Client: The target is the ester cyclase from Tabrizicola sp. TH137: MRIFYETFNQNDPNLLDQIIAEDWVHIPAGQGEEPGREGFKKMIPGFAATFADGNLVIEDIVQEGNKVAVRSTYTAKQIGPFAGFPAKGREFTIMTIDIHEFNEEGMVQTTWHLEDWLGGLFQMGAFEQ

The starting nanobody, numbered sequentially along its chain, is: QVQLQESGGGSVQPGGSLTLSCAASGYTFSKYAMGWFRQAPGKENEGVAAITASDGRTTYADSVKGRFTISRDNAKDTVYLRMNSLKPEDTAIYYCASDYVALLSPRNYDYWGQGTQVTVSS

Consultant: Every structure and outcome here is a computed prediction, with no binding measured.

Client: What is the expected effect of V101Y, in the binder's CDR3?

Consultant: It is expected to diminish binding greatly. V101 nestles against the target's M1, V68 and F102, whereas tyrosine yields no reliable binding pose. Its ring is probably too bulky for this hydrophobic spot.

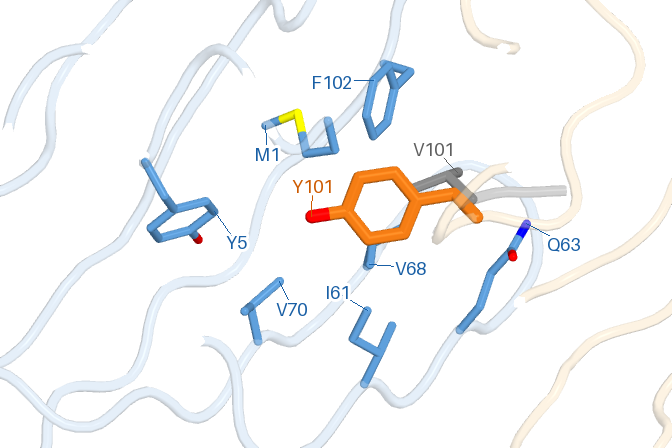
V101Y near target M1, V68 and F102, with the old side chain gray, the new one orange and target residues blue. The close-ups each come from a single predicted structure, whose polar contacts are dashed; the description keeps to bonds found in a majority of the models.

Client: Determine whether binding rises after L103G, also in CDR3.

Consultant: No, predicted binding falls sharply. L103 rests on the target's F102, and with glycine the complex cannot be modelled confidently. Losing the side chain likely removes hydrophobic contact and loosens the loop.

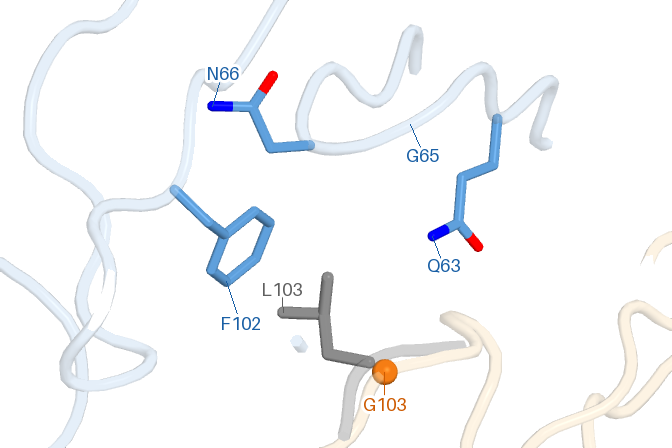
L103G near target Q63 and F102.

Client: Say whether D110N with Y111T, in CDR3, hurts or helps.

Consultant: The pair hurts predicted binding. D110 forms a salt bridge with the target's R2, which neutral asparagine only grazes. Y111 brushes R2, while threonine makes no lasting contact. The binder's D99 and Y100 also lose contacts with target M1. The missing charge is a plausible cause, but the replacements are not separated.

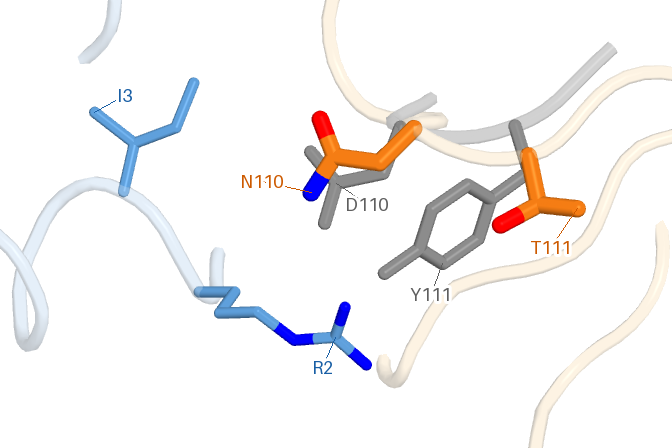
D110N and Y111T near target R2 and I3.

Client: Is Y100I, in CDR3, an upgrade?

Consultant: No, a predicted downgrade. Y100 lies across the target's M1, R2, I58 and I61. Isoleucine no longer reaches I58, and a new hydrogen bond from the binder's Y111 to R2 does not compensate. The broad ring seems to cover this surface better.

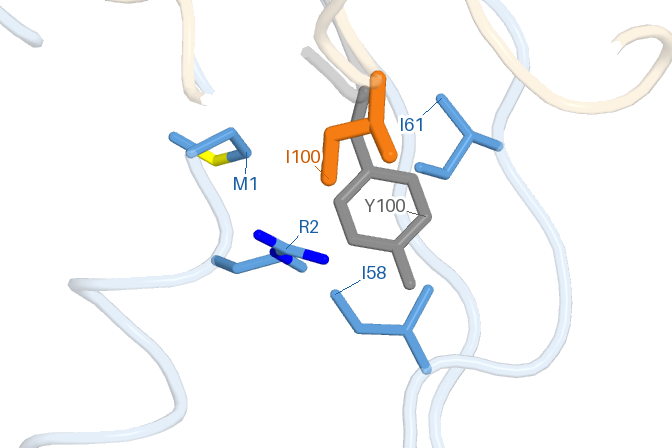
Y100I among target M1, R2, I58 and I61.

Client: How would V101L change the interaction?

Consultant: It would weaken it greatly, by prediction. Leucine keeps valine's contacts with target M1, V68 and F102, but the binder's D99 and Y100 lose contacts with M1, and D110 packs less against R2. Despite gains around target E105 and G106, the larger side chain appears to displace the loop.

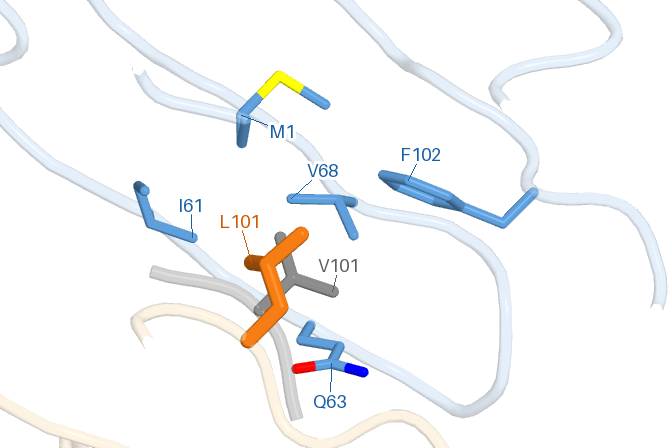
V101L among target M1, V68 and F102.

Client: What is the expected effect of S105K, in CDR3?

Consultant: It is expected to enhance binding. Serine hydrogen-bonds to the backbone of target E105. Lysine bonds to the E104 backbone instead and leans on G106, as the binder's R107 and N108 now do. A long, positive side chain plausibly suits this acidic loop. This design becomes the reference.

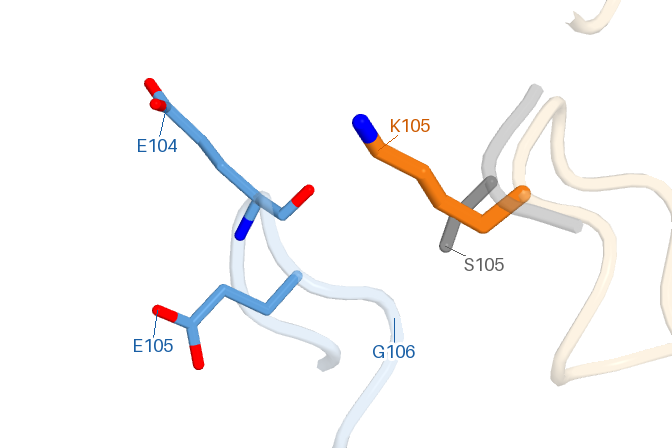
S105K beside target E104, E105 and G106.

Client: Determine whether binding rises after D99G, in CDR3.

Consultant: Yes, predicted binding rises. D99, originally hydrogen-bonded to the backbone of target M1, only skims it in the reference, and glycine has no stable contact. The binder's R107 gains a hydrogen bond to the target's Q18 backbone, though N108 loses packing against G106. Glycine may let the loop settle better. The reference now carries S105K and D99G.

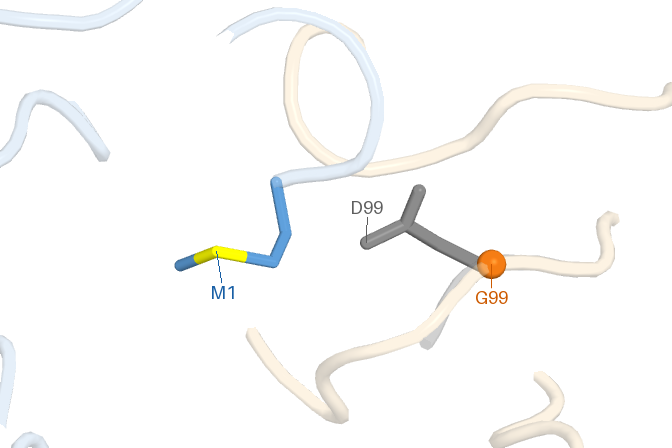
D99G near target M1.

Client: Say whether K31R, in CDR1, hurts or helps.

Consultant: Neither, according to the prediction. Both side chains are positive and neither keeps hold of the target, so the reference stands.

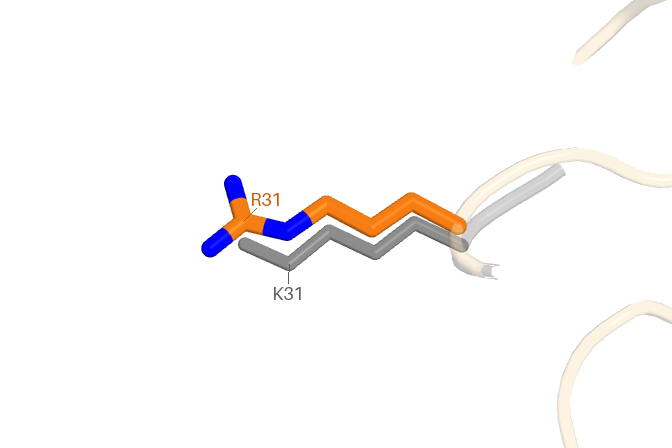
K31R, with no target residue close enough to draw.

Client: Is V101I an upgrade?

Consultant: No, a large predicted downgrade. Isoleucine retains target M1 and V68 but loses valine's contact with F102, and the binder's D110 loses packing against target R2. Even one extra methylene seems too much here.

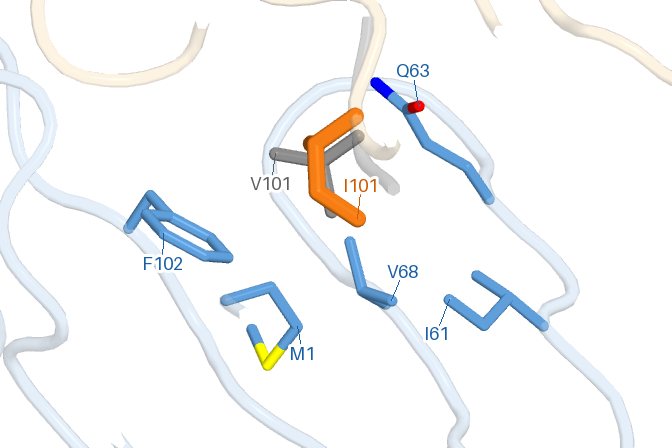
V101I near target M1, V68 and F102.

Client: How would V101I together with N108R, both in CDR3, change the interaction?

Consultant: They would weaken it greatly in the model. Isoleucine now touches target V68 and F102 but loses M1. Arginine keeps asparagine's hydrogen bond to the target's G106 backbone, adds one to the Q18 backbone, and lies against I19 and F102. Meanwhile, the binder's R107 loses its hold on target E105, G106 and M107. V101I already fares badly alone, and N108R does not rescue it.

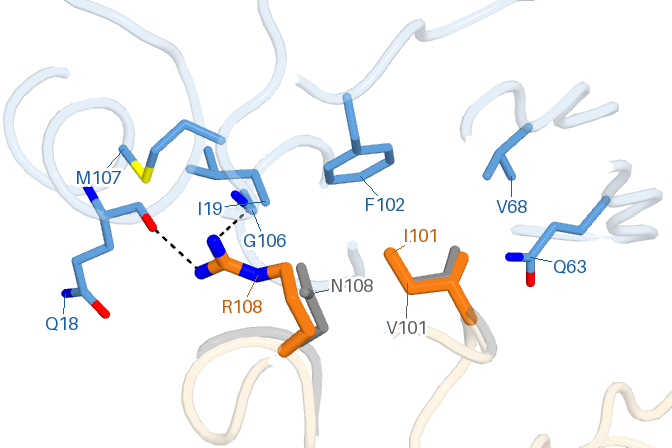
V101I and N108R near target Q18, I19, V68, F102 and G106.

Client: What is the expected effect of Y32H, in CDR1?

Consultant: Essentially no effect is expected. Neither ring makes lasting contact with the target, and the reference keeps its tyrosine.

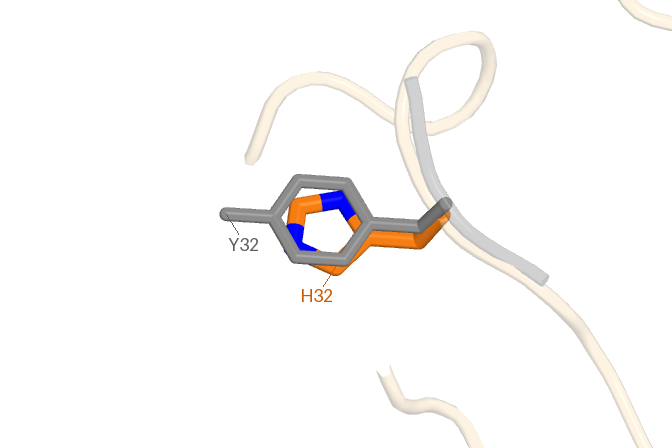
Y32H, with no target residue within drawing range.

Client: Determine whether binding rises after L103Q with R107K, in CDR3.

Consultant: No, predicted binding drops steeply. In the reference, L103 sits on target F102, while R107 hydrogen-bonds to the backbones of target Q18 and E105 and lies along G106 and M107. The variant has no dependable pose. Glutamine is polar and lysine lacks arginine's forked bonding group, so either could be responsible.

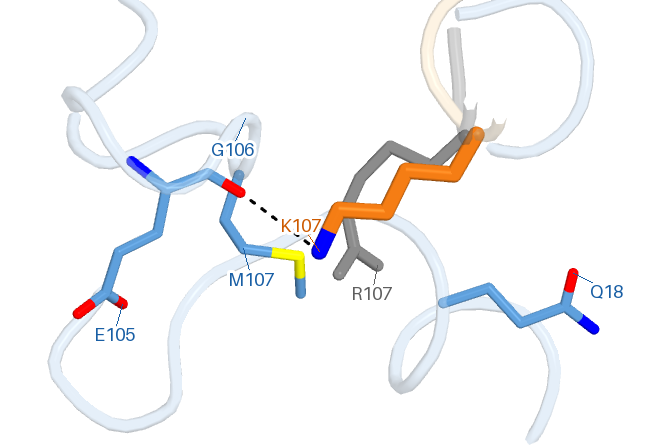
R107K near target Q18, E105, G106 and M107.

Client: Say whether D110H hurts or helps.

Consultant: It hurts predicted binding badly. Histidine still touches the target's R2 but loses aspartate's salt bridge. This lone replacement suggests that charge pairing matters more here than contact alone.

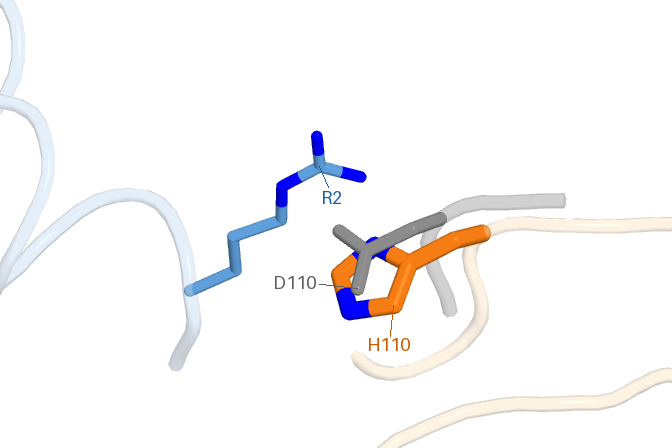
D110H beside target R2.

Client: Is K105H with R107A an upgrade?

Consultant: No, a predicted downgrade. In the current reference, K105 rests against target E105 and G106. Histidine keeps that and adds a hydrogen bond to the E104 backbone. Alanine gives up arginine's hydrogen bonds and packing, merely brushing target Q18. That loss is the likelier cause, though the pair leaves it unproven.

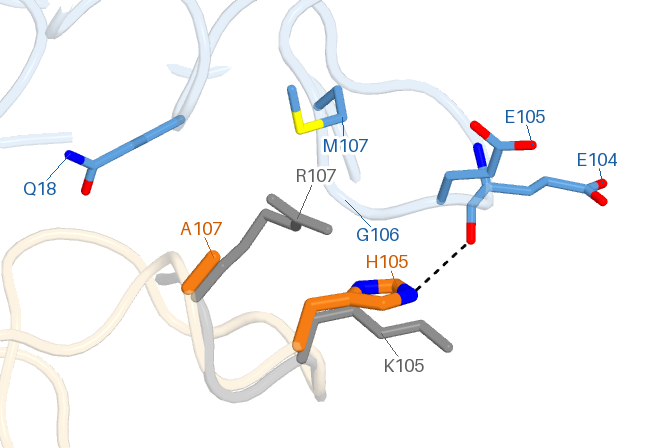
K105H and R107A near target Q18, E104, E105, G106 and M107.

Client: How would A102Q with R107T, in CDR3, change the interaction?

Consultant: They would weaken it severely, the prediction says. The binder's A102 hydrogen-bonds through its backbone to target Q63, and R107 reaches from target Q18 to M107. With both replaced, no trustworthy pose emerges. Glutamine may crowd the backbone bond, and threonine is probably too short, but their shares are unknown.

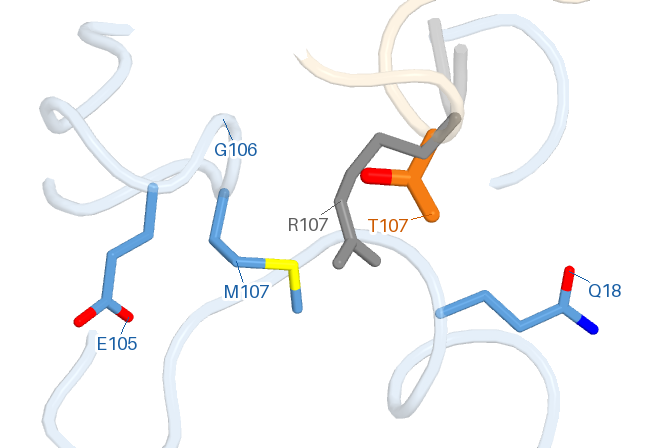
R107T near target Q18, E105, G106 and M107.

Client: What is the expected effect of A33G in CDR1 with R57S in CDR2?

Consultant: They are expected to enhance binding. Position 33 has no persistent target contact before or after. Serine gives up R57's packing and salt bridge with target E64, while the binder's S54 gains a hydrogen bond to the target's Q63 backbone. Smaller side chains may let CDR2 sit closer, but neither replacement can be credited alone. Both join the reference.

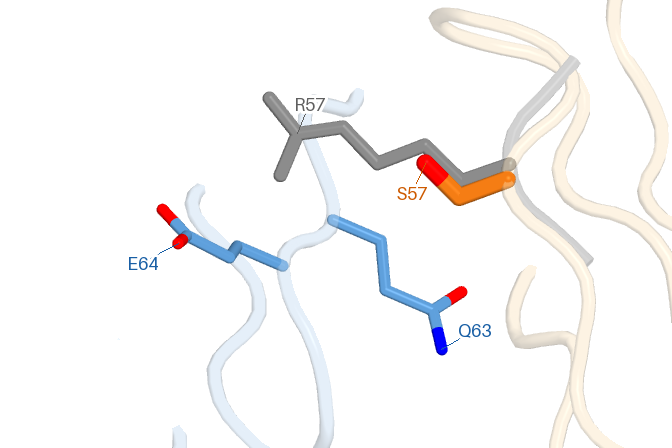
R57S near target Q63 and E64.

Client: Determine whether binding rises after N108T.

Consultant: No, predicted binding falls. Asparagine hydrogen-bonds to the backbone of target G106, whereas threonine simply touches F102 and G106. That packing apparently cannot make up for the bond.

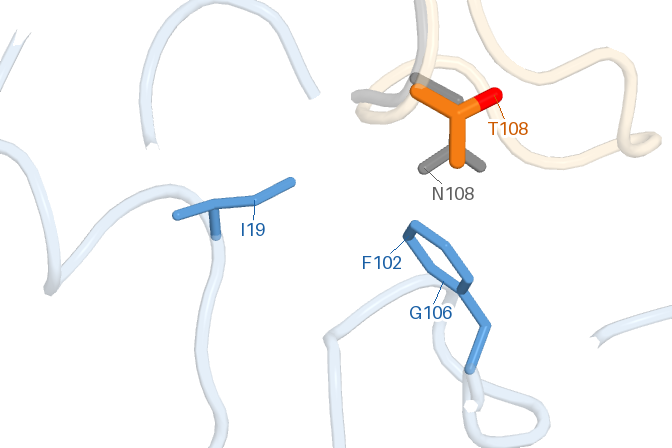
N108T near target I19, F102 and G106.

Client: Say whether N108S with D110E hurts or helps.

Consultant: The pair hurts predicted binding greatly. N108 bonds to target G106 and D110 pairs with target R2, but the variant cannot be placed with confidence. Serine is shorter, and glutamate keeps the charge at a longer reach, so either may upset the geometry.

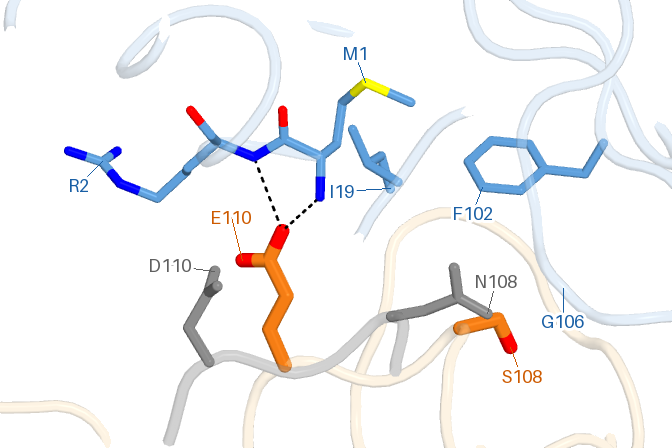
N108S and D110E near target R2, F102 and G106.

Client: Which design comes out best overall?

Consultant: The one carrying A33G, R57S, D99G and S105K, with a confidently modelled interface and predicted binding far better than at the start: QVQLQESGGGSVQPGGSLTLSCAASGYTFSKYGMGWFRQAPGKENEGVAAITASDGSTTYADSVKGRFTISRDNAKDTVYLRMNSLKPEDTAIYYCASGYVALLKPRNYDYWGQGTQVTVSS

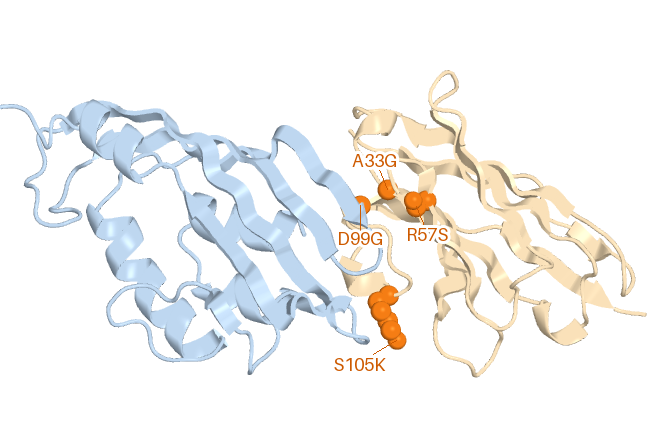
The final complex, with the target pale blue, the binder pale orange and side chains that differ from the start as orange spheres.

Client: What does this target want from a binder?

Consultant: The predictions favor a closely fitted hydrophobic stretch of CDR3: aromatic Y100 across target M1, R2, I58 and I61, compact V101 against M1, V68 and F102, and L103 on F102. Between them, the binder's A102 makes a backbone hydrogen bond to target Q63.

Around that core, they favor acidic D110 opposite target R2, long, positive K105 and R107 along the target's E105 to M107 stretch, and N108 bonding to the G106 backbone. Glycine suits binder position 99, and G33 with S57 is favored as a pair, with the binder's T52 and S54 meeting target Q63. The salt bridge to target E64 appears dispensable, and the replacements at binder positions 31 and 32 matter little.

The predictions argue against enlarging V101, removing the Y100 ring or L103 side chain, losing D110's charge, or giving up N108's hydrogen bond. Replacing R107 also looks risky, although it is only ever changed alongside another residue.